Interviewer: The target is a (2Fe-2S) ferredoxin domain-containing protein from Bacillota, with this sequence: MLVIKVCVGSSCHLRGAYGVINKIKDLLAKKELEGKVKLEACFCQNNCHEAVNITVGDEVVSGVTPDNVVQRLAVYLQEIE

The starting minibinder is: GNHHFSKKAMKYIAKFKAATAKEVEKELKKSKDGTLSKEELIAILKRKRKEHEEDFKKSADLREFYKITELLVEIGMTAKDFLNFNLN

In silico complex, binder last:
């Protein structure tokens, strides 16, 4: 089970996080990976930038946006057993 | 990108969050294990949305805040996370 966490800092970055989360949900549905990948939120107290940080398993992926998340995740999803 | 909700909308958002937080705290005190289920938290959100429906009609940013909050709950936002979440 691969866990993807989307870091949400404060209300100032909610829109970016919302877009990223929805793109991930759509991608997992299209690839039929919902049984292999778990999407979670992480509520950090550090300031988030307009781009979102996520973790994929143990690896931090920074600078994620709704426009780049599908491309940024491709390498991890193709590696699923 | 998306920085802040509008200054005007923050009044509506703060009002909604404060009212919802009050209900969440009340339900947490009644809870045997000090937590709320996902379903209980969503029910509170929907009830408070209904109670604030006039404000929801007036503010697109409040409607957006609600949609985002509902999604966060669906993917693991707890009652404690909601209470501690900072508005800017």
């Amino acid at each position: 089970m691969l866990v993807i966490k989307v870091c949400v800092g404060s209300s100032c970055h909610l829109r970016g996080a919302y877009g990223v989360i929805n793109k991930i949900k759509d991608l997992l549905a299209k690839k039929e990976l919902e049984g292999k990948v778990k999407l979670e939120a992480c509520f950090c107290q550090n300031n988030c930038h307009e781009a979102v940080n996520i973790t994929v398993g143990d690896e931090v992926v920074s600078g994620v946006t709704p426009d780049n998340v599908v491309q940024r995740l491709a390498v991890y999803l193709q590696e699923i057993e | 990108g998306n920085h802040h909700f509008s200054k005007k909308a923050m009044k509506y958002i703060a009002k909604f969050k404060a009212a919802t937080a009050k209900e969440v705290e009340k339900e947490l005190k009644k809870s045997k294990d000090g937590t709320l289920s996902k379903e209980e938290l969503i029910a509170i959100l929907k009830r408070k949305r209904k109670e604030h429906e006039e404000d929801f009609k007036k503010s697109a940013d409040l409607r957006e805040f609600y949609k985002i909050t509902e999604l966060l709950v669906e993917i693991g936002m707890t009652a404690k996370d909601f209470l501690n979440f900072n508005l800017n």

Designer: All structures and binding effects described here come from computation, not from experiment.

Interviewer: What does the binder's Leu71 to Phe, in helix 3, do?

Designer: It is predicted to weaken binding, so the starting design remains the incumbent. Leucine rests against the target's Tyr18 and Ile21. Phenylalanine keeps both and reaches Lys25, but binder Ile75 loses target Glu40. The larger ring may disturb its neighbor's fit.

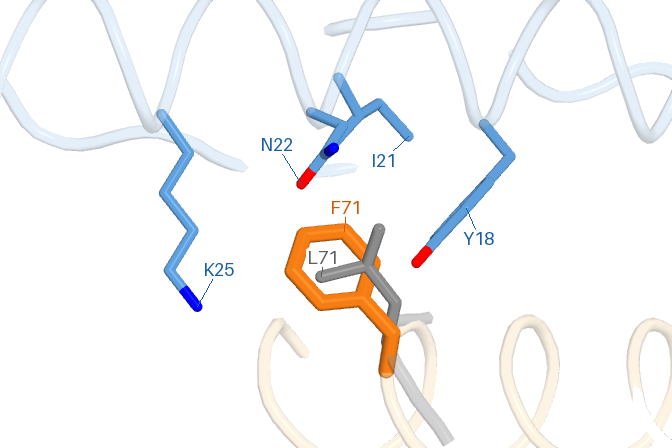
Leu71 to Phe, with the old side chain gray, the new one orange, and target Tyr18, Ile21, Asn22 and Lys25 blue. Each close-up shows one of several predicted models, with close polar atoms joined by dashes; the text counts only contacts that most of the models share.

Interviewer: And Thr69 to Ile, in the same helix?

Designer: The predicted effect is positive, and this candidate becomes the incumbent. Neither side chain touches the target consistently in this comparison, so contacts don't explain the gain. Isoleucine is more hydrophobic and generally suits a helix better, which might steady the binder.

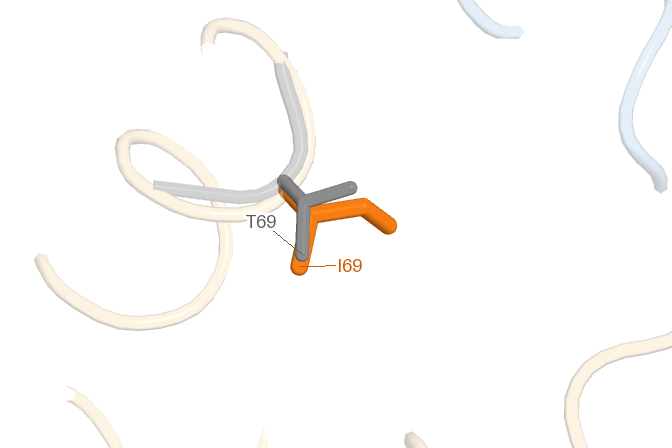
Thr69 to Ile, with no target residue near enough to draw.

Interviewer: What about Asn2 to Pro, in the N-terminal loop?

Designer: That is predicted to be neutral, and the incumbent stays. Both residues hydrogen-bond to target Arg15 through their backbone, so the asparagine side chain seems dispensable. Binder His3 picks up target Glu50, to no evident benefit.

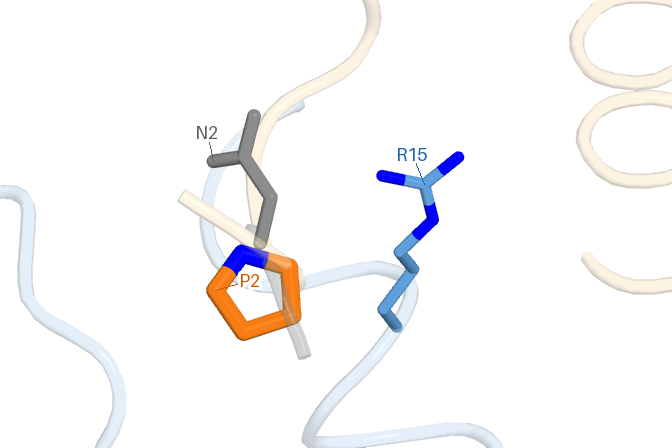
Asn2 to Pro, beside target Arg15.

Interviewer: How does Phe65 to His, in helix 3, fare?

Designer: By the model, it is much less likely to bind. Phenylalanine lies against target Leu14, whereas histidine only grazes it, and binder Phe5 loses Leu14 too. A smaller, polar ring is probably a poor cover for that hydrophobic side chain.

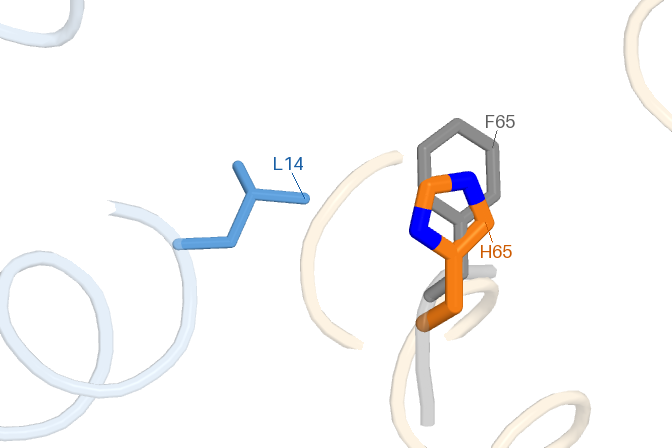
Phe65 to His, beside target Leu14.

Interviewer: And Leu72 to Gly, further along that helix?

Designer: It is predicted to be strongly deleterious. Leucine contacts target Phe43, but with glycine the model cannot place the binder reliably, so there are no new contacts to read. Glycine removes hydrophobic bulk and tends to loosen helices, and either could matter.

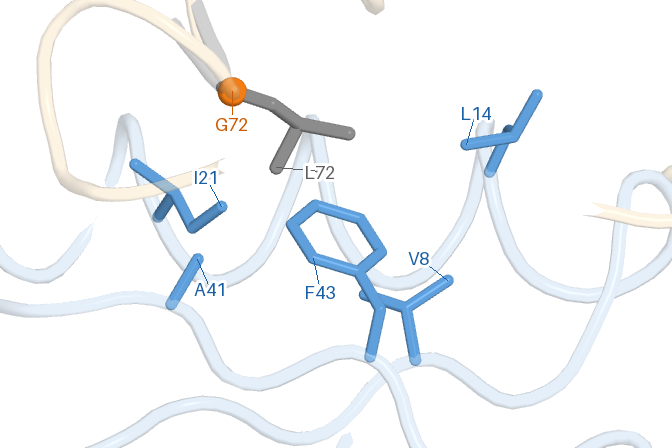
Leu72 to Gly, with target Val8, Leu14, Ile21, Ala41 and Phe43.

Interviewer: What happens with Phe5 to Val and Leu87 to Tyr, in the terminal loops?

Designer: The predicted effect is strongly negative. Phe5 sits against target Leu14 and Arg15, while valine finds no lasting contact. Position 87 trades a backbone hydrogen bond to target Ser11 for packing against Ser11 and Leu14. Binder Asn88 gains a backbone bond to Ser11, but His4 and Asn86 lose theirs to Arg15 and Ser11. Losing the Phe5 ring may be costly, though the pair prevents assigning blame.

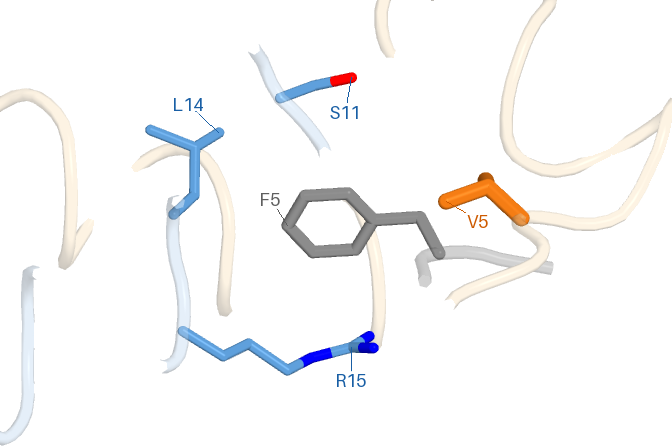
Phe5 to Val, with target Ser11, Leu14 and Arg15.

Interviewer: What of Met77 to Leu, in the loop after helix 3?

Designer: This is predicted to strengthen binding, and it is carried forward. Methionine touches target Phe43, whereas leucine settles on the neighboring strand residues Ala41 and Cys42. Binder Leu72 gives up Phe43, but His3 gains target His49 and Glu50, and Phe5 gains Ser11. The compact, branched side chain may seat the whole binder better.

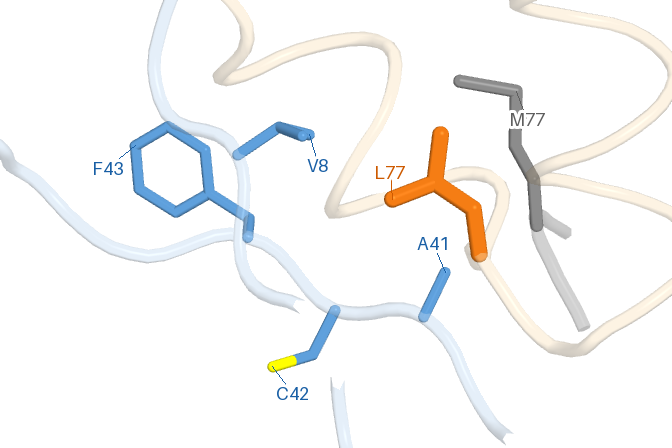
Met77 to Leu, with target Val8, Ala41, Cys42 and Phe43.

Interviewer: And Phe5 to Leu, in the N-terminal loop?

Designer: Binding is predicted to weaken sharply. Phenylalanine spans target Ser11, Leu14 and Arg15, while leucine merely brushes Ser11. Binder Asn2 also loses its bond to Arg15, and His3 leaves Cys12 and His49. As with valine, hydrophobicity alone seems insufficient, and the broad ring probably anchors this loop.

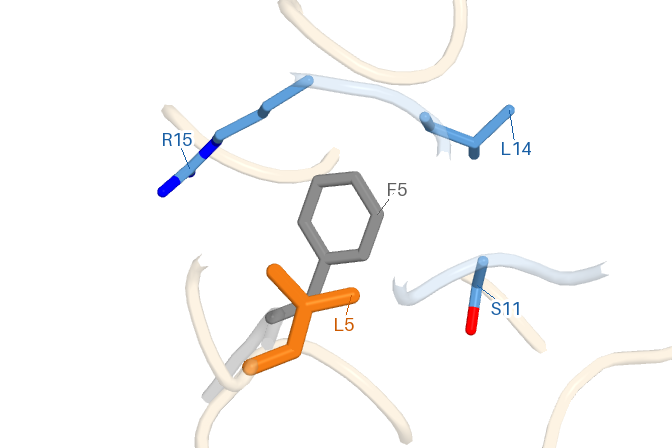
Phe5 to Leu, with target Ser11, Leu14 and Arg15.

Interviewer: How about His3 to Phe with Asn86 to Leu, again in the terminal loops?

Designer: The model makes that candidate far less likely to bind. His3 lies against target Cys12, His49 and Glu50, while phenylalanine contacts His13 instead. Asn86 touches target Ser10 and forms backbone hydrogen bonds with Gly9 and Ser11, all absent with leucine. Binder Ile75 also loses its backbone bond to Ala41. Both loops may prefer polar residues here, but the effects can't be separated.

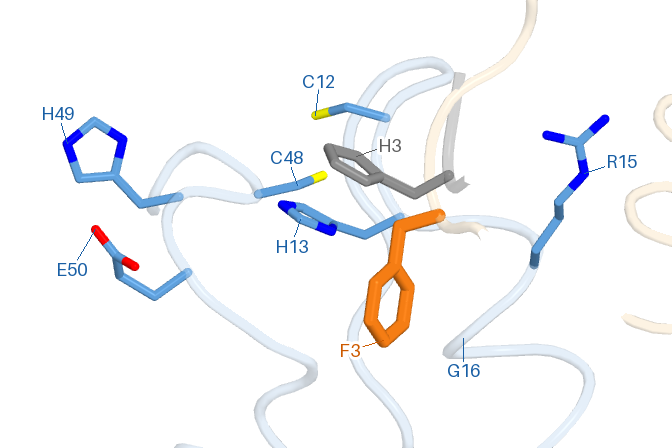
His3 to Phe, with target residues including Cys12, His13, His49 and Glu50.

Interviewer: What do Leu72 to His, in helix 3, and Leu77 to Phe, in the following loop, do?

Designer: Together they are predicted to be highly deleterious. In the incumbent, Leu72 meets target Val8 and Ala41, and histidine adds Ile21. Phe77 keeps Ala41 and Cys42 and adds Val8 and Phe43. The extra contact doesn't explain the loss. A polar ring among hydrophobic residues, crowding by phenylalanine, or both may be responsible.

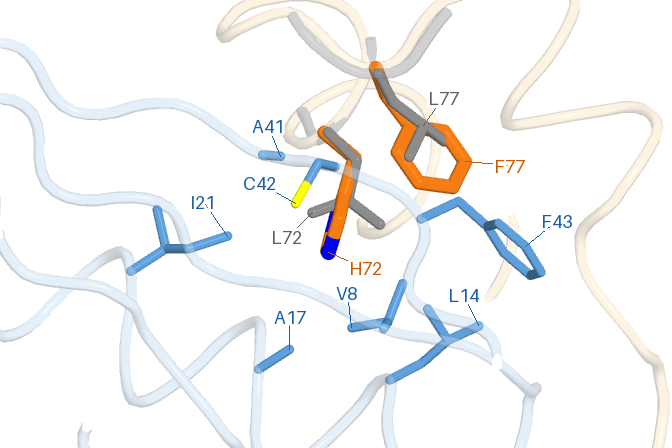
Leu72 to His and Leu77 to Phe, with target residues including Val8, Ile21, Ala41, Cys42 and Phe43.

Interviewer: And Asp61 to Tyr, in helix 3?

Designer: It has a large negative predicted effect. Aspartate forms a salt bridge with target Arg15. Tyrosine can lie against the arginine but offers no opposite charge, and binder His3 slips off Cys12, His49 and Glu50. The charge pairing likely helps hold this region together.

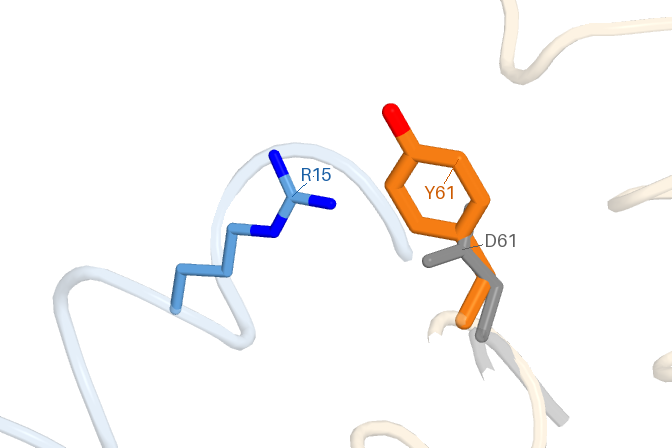
Asp61 to Tyr, beside target Arg15.

Interviewer: What comes of Asn2 to Leu, near the N-terminus?

Designer: It is predicted to weaken binding greatly. The backbone bond to target Arg15 disappears, and binder His3 loses Cys12 and His49, although His4 picks up Cys12. Since proline keeps that bond and is tolerated, the loop's shape probably matters more than a polar side chain.

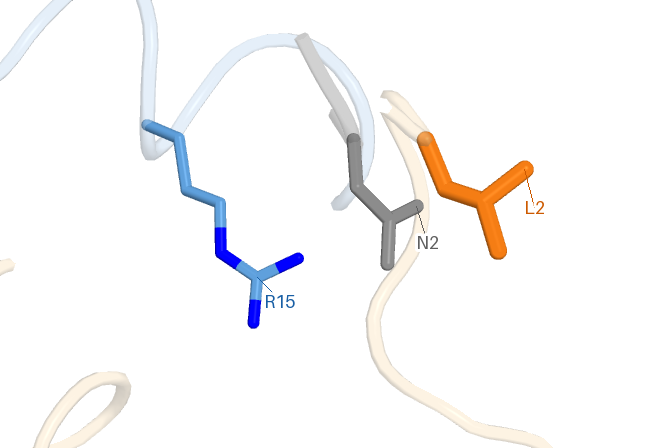
Asn2 to Leu, beside target Arg15.

Interviewer: And Phe5 to Met, in that loop, with Asp81 to Phe, in helix 4?

Designer: This pair is much less likely to bind, by the model. Methionine only skims target Ser11 and Arg15 and misses Leu14, while binder Asn2 and His4 lose their backbone bonds to Arg15. Phe81 retains aspartate's contact with target Phe43 but drops Cys42. The result fits a need for the ring at position 5, though the other substitution may contribute.

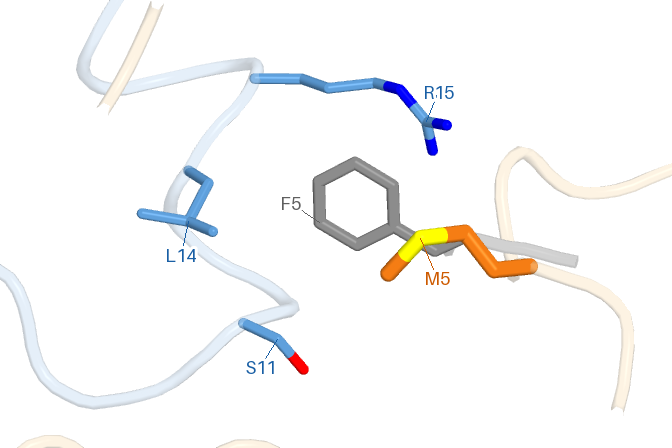
Phe5 to Met, with target Ser11, Leu14 and Arg15.

Interviewer: What about Leu72 to Ile, in helix 3, with Asn84 to Met, in helix 4?

Designer: The predicted effect is markedly negative. Isoleucine keeps target Val8 but loses Ala41, while methionine touches Phe43 just as asparagine does. Binder Leu77 loses Cys42, and Asn86 its bond to Gly9. Leucine's particular shape may matter at 72, but neither substitution is isolated.

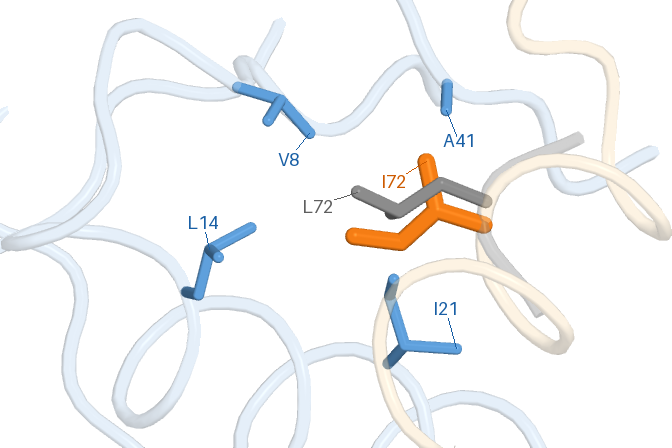
Leu72 to Ile, with target Val8, Leu14, Ile21 and Ala41.

Interviewer: How does Asn86 to Phe, in the C-terminal loop, turn out?

Designer: It is predicted to be severely deleterious. Like leucine here, phenylalanine loses the backbone bonds to target Gly9 and Ser11 and the contact with Ser10. Binder Phe5 also leaves Ser11 and Leu14. Asparagine may permit a backbone shape that these hydrophobic residues disfavor.

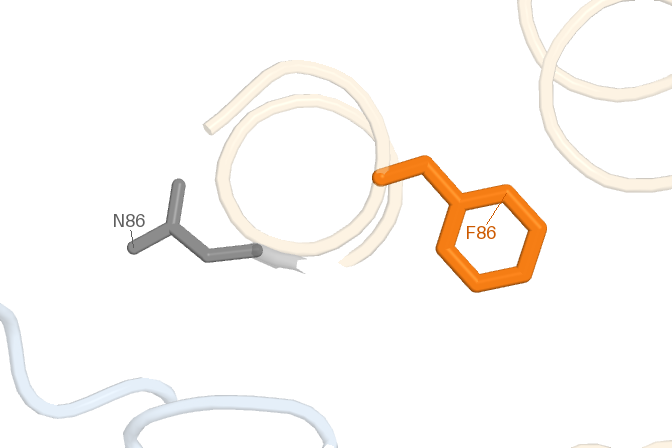
Asn86 to Phe, with the old binder laid onto the new pose and no target residue near enough to draw.

Interviewer: And Ile75 to Phe, in helix 3?

Designer: By the model, it is less likely to bind. Both residues touch target Ile21 and Glu40 and form a backbone bond with Ala41. Phenylalanine reaches Lys25 and Leu39 but stops packing against Ala41, and binder Phe85 loses Val8. As at position 71, added reach seems to cost fit elsewhere.

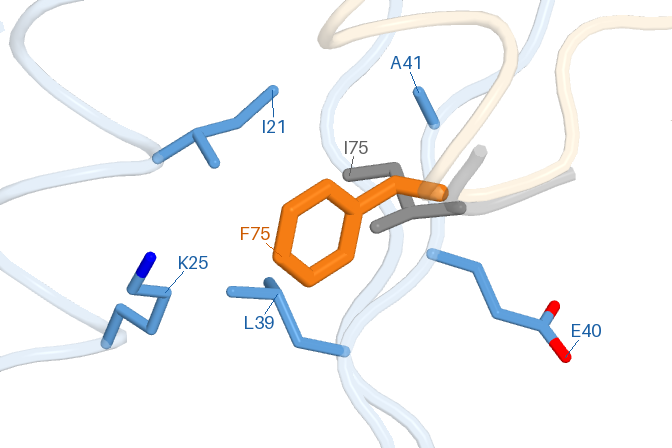
Ile75 to Phe, with target Ile21, Lys25, Leu39, Glu40 and Ala41.

Interviewer: What do Lys32 to Ser, in a loop, and Asn84 to Arg, in helix 4, do?

Designer: The pair is predicted to be beneficial, and both join the incumbent. Position 32 has no consistent target contact either way. Arginine lies against target Phe43, as asparagine does, and binder Asn88 gains a hydrogen bond to the backbone of target Cys12. Arginine's flat, charged tip can suit an aromatic ring, but neither substitution can be credited alone.

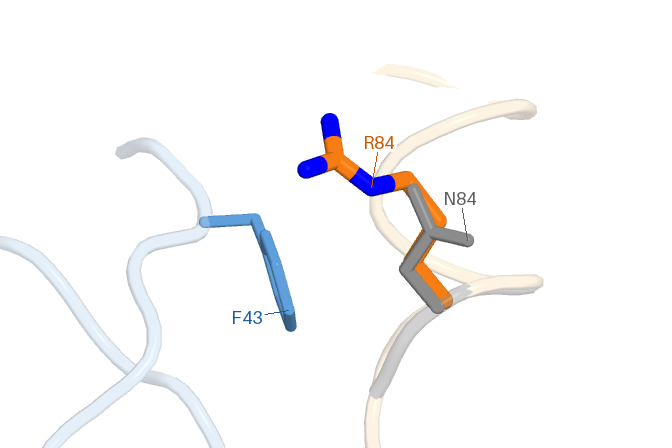
Asn84 to Arg, beside target Phe43.

Interviewer: And Phe85 to Tyr, in the C-terminal loop?

Designer: Binding is predicted to weaken substantially. Phenylalanine nestles against target Val8, Gly9, Ser10, Ser11 and Leu14. Tyrosine swaps Val8 for Phe43 and hydrogen-bonds to the backbone of Ser10 and Ser11. However, binder Ile69, which touches Leu14 in the incumbent, loses that contact, and Leu77 loses Cys42. Accommodating the hydroxyl may cost more than its bonds repay.

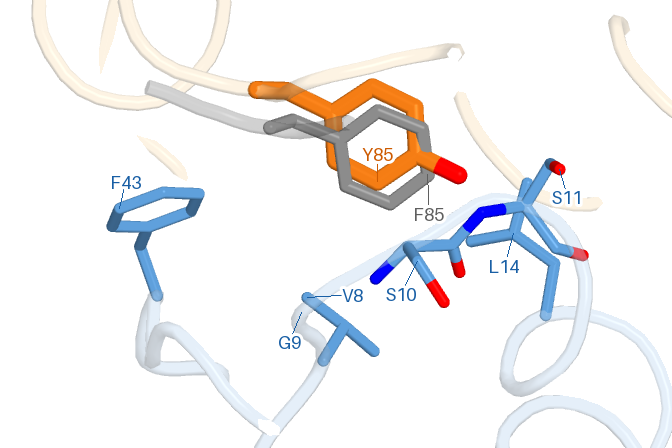
Phe85 to Tyr, with target Val8, Gly9, Ser10, Ser11, Leu14 and Phe43.

Interviewer: What about Ile68 to Val, in helix 3, with Gly76 to Ala, in the following loop?

Designer: The predicted effect is strongly negative. Ile68 bridges target Leu14, Arg15 and Tyr18, while Gly76 only grazes Ala41. The candidate has no trustworthy modelled placement, so the cause is uncertain. Valine may leave a gap, or alanine may strain the turn out of the helix.

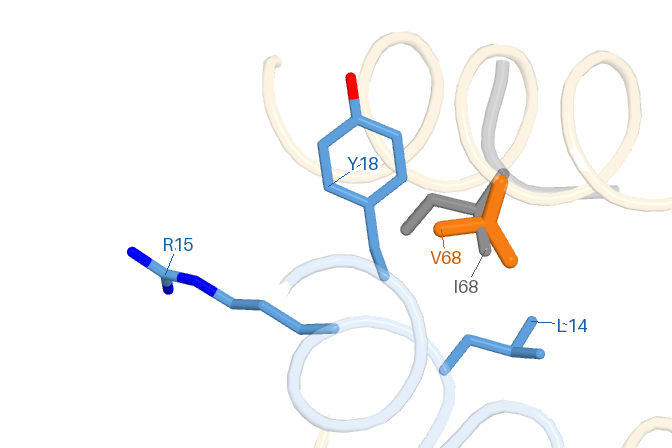
Ile68 to Val, with target Leu14, Arg15 and Tyr18.

Interviewer: Which design comes out best overall?

Designer: The one carrying Lys32 to Ser, Thr69 to Ile, Met77 to Leu and Asn84 to Arg. It is predicted to bind far better than the start, with a confidently modelled interface. Its sequence is: GNHHFSKKAMKYIAKFKAATAKEVEKELKKSSDGTLSKEELIAILKRKRKEHEEDFKKSADLREFYKIIELLVEIGLTAKDFLRFNLN

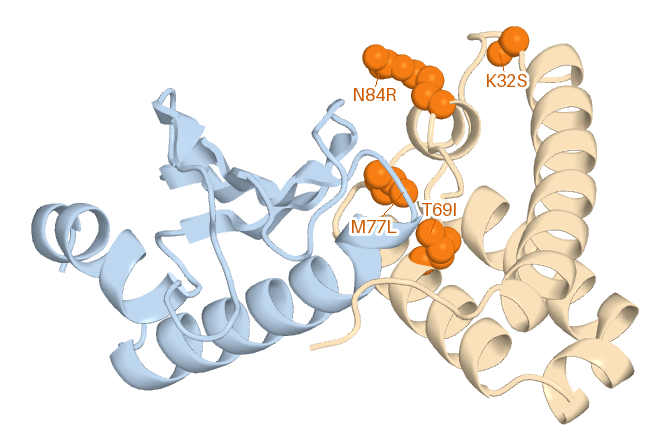
The final complex, with the target pale blue, the binder pale orange, and side chains that differ from the start as orange spheres.

Interviewer: So what does this target want from a binder?

Designer: The predictions favor a snug hydrophobic cover over target Leu14, from binder Phe5, Phe65, Ile68, Ile69 and Phe85. Against target Tyr18, Ile21 and the strands bearing Val8, Ala41 and Cys42, they favor branched aliphatic side chains: binder Leu71, Leu72, Ile75 and Leu77. Target Phe43 is met by binder Asp81 and Arg84, though arginine's own contribution is unresolved.

They also favor negative charge beside target Arg15, supplied by binder Asp61 and Glu64, and terminal loops that keep their backbone hydrogen bonds: Asn2 and His4 to Arg15, and Asn86 to Gly9 and Ser11.

They disfavor aliphatic replacements for Phe5, more polar rings at 65 and 85, phenylalanine at 71 and 75, glycine at 72, leucine at 2, bulky hydrophobic residues at 86, and losing the charge at 61. Extra contacts at one position are not enough, and the favored designs keep the surrounding fit largely intact.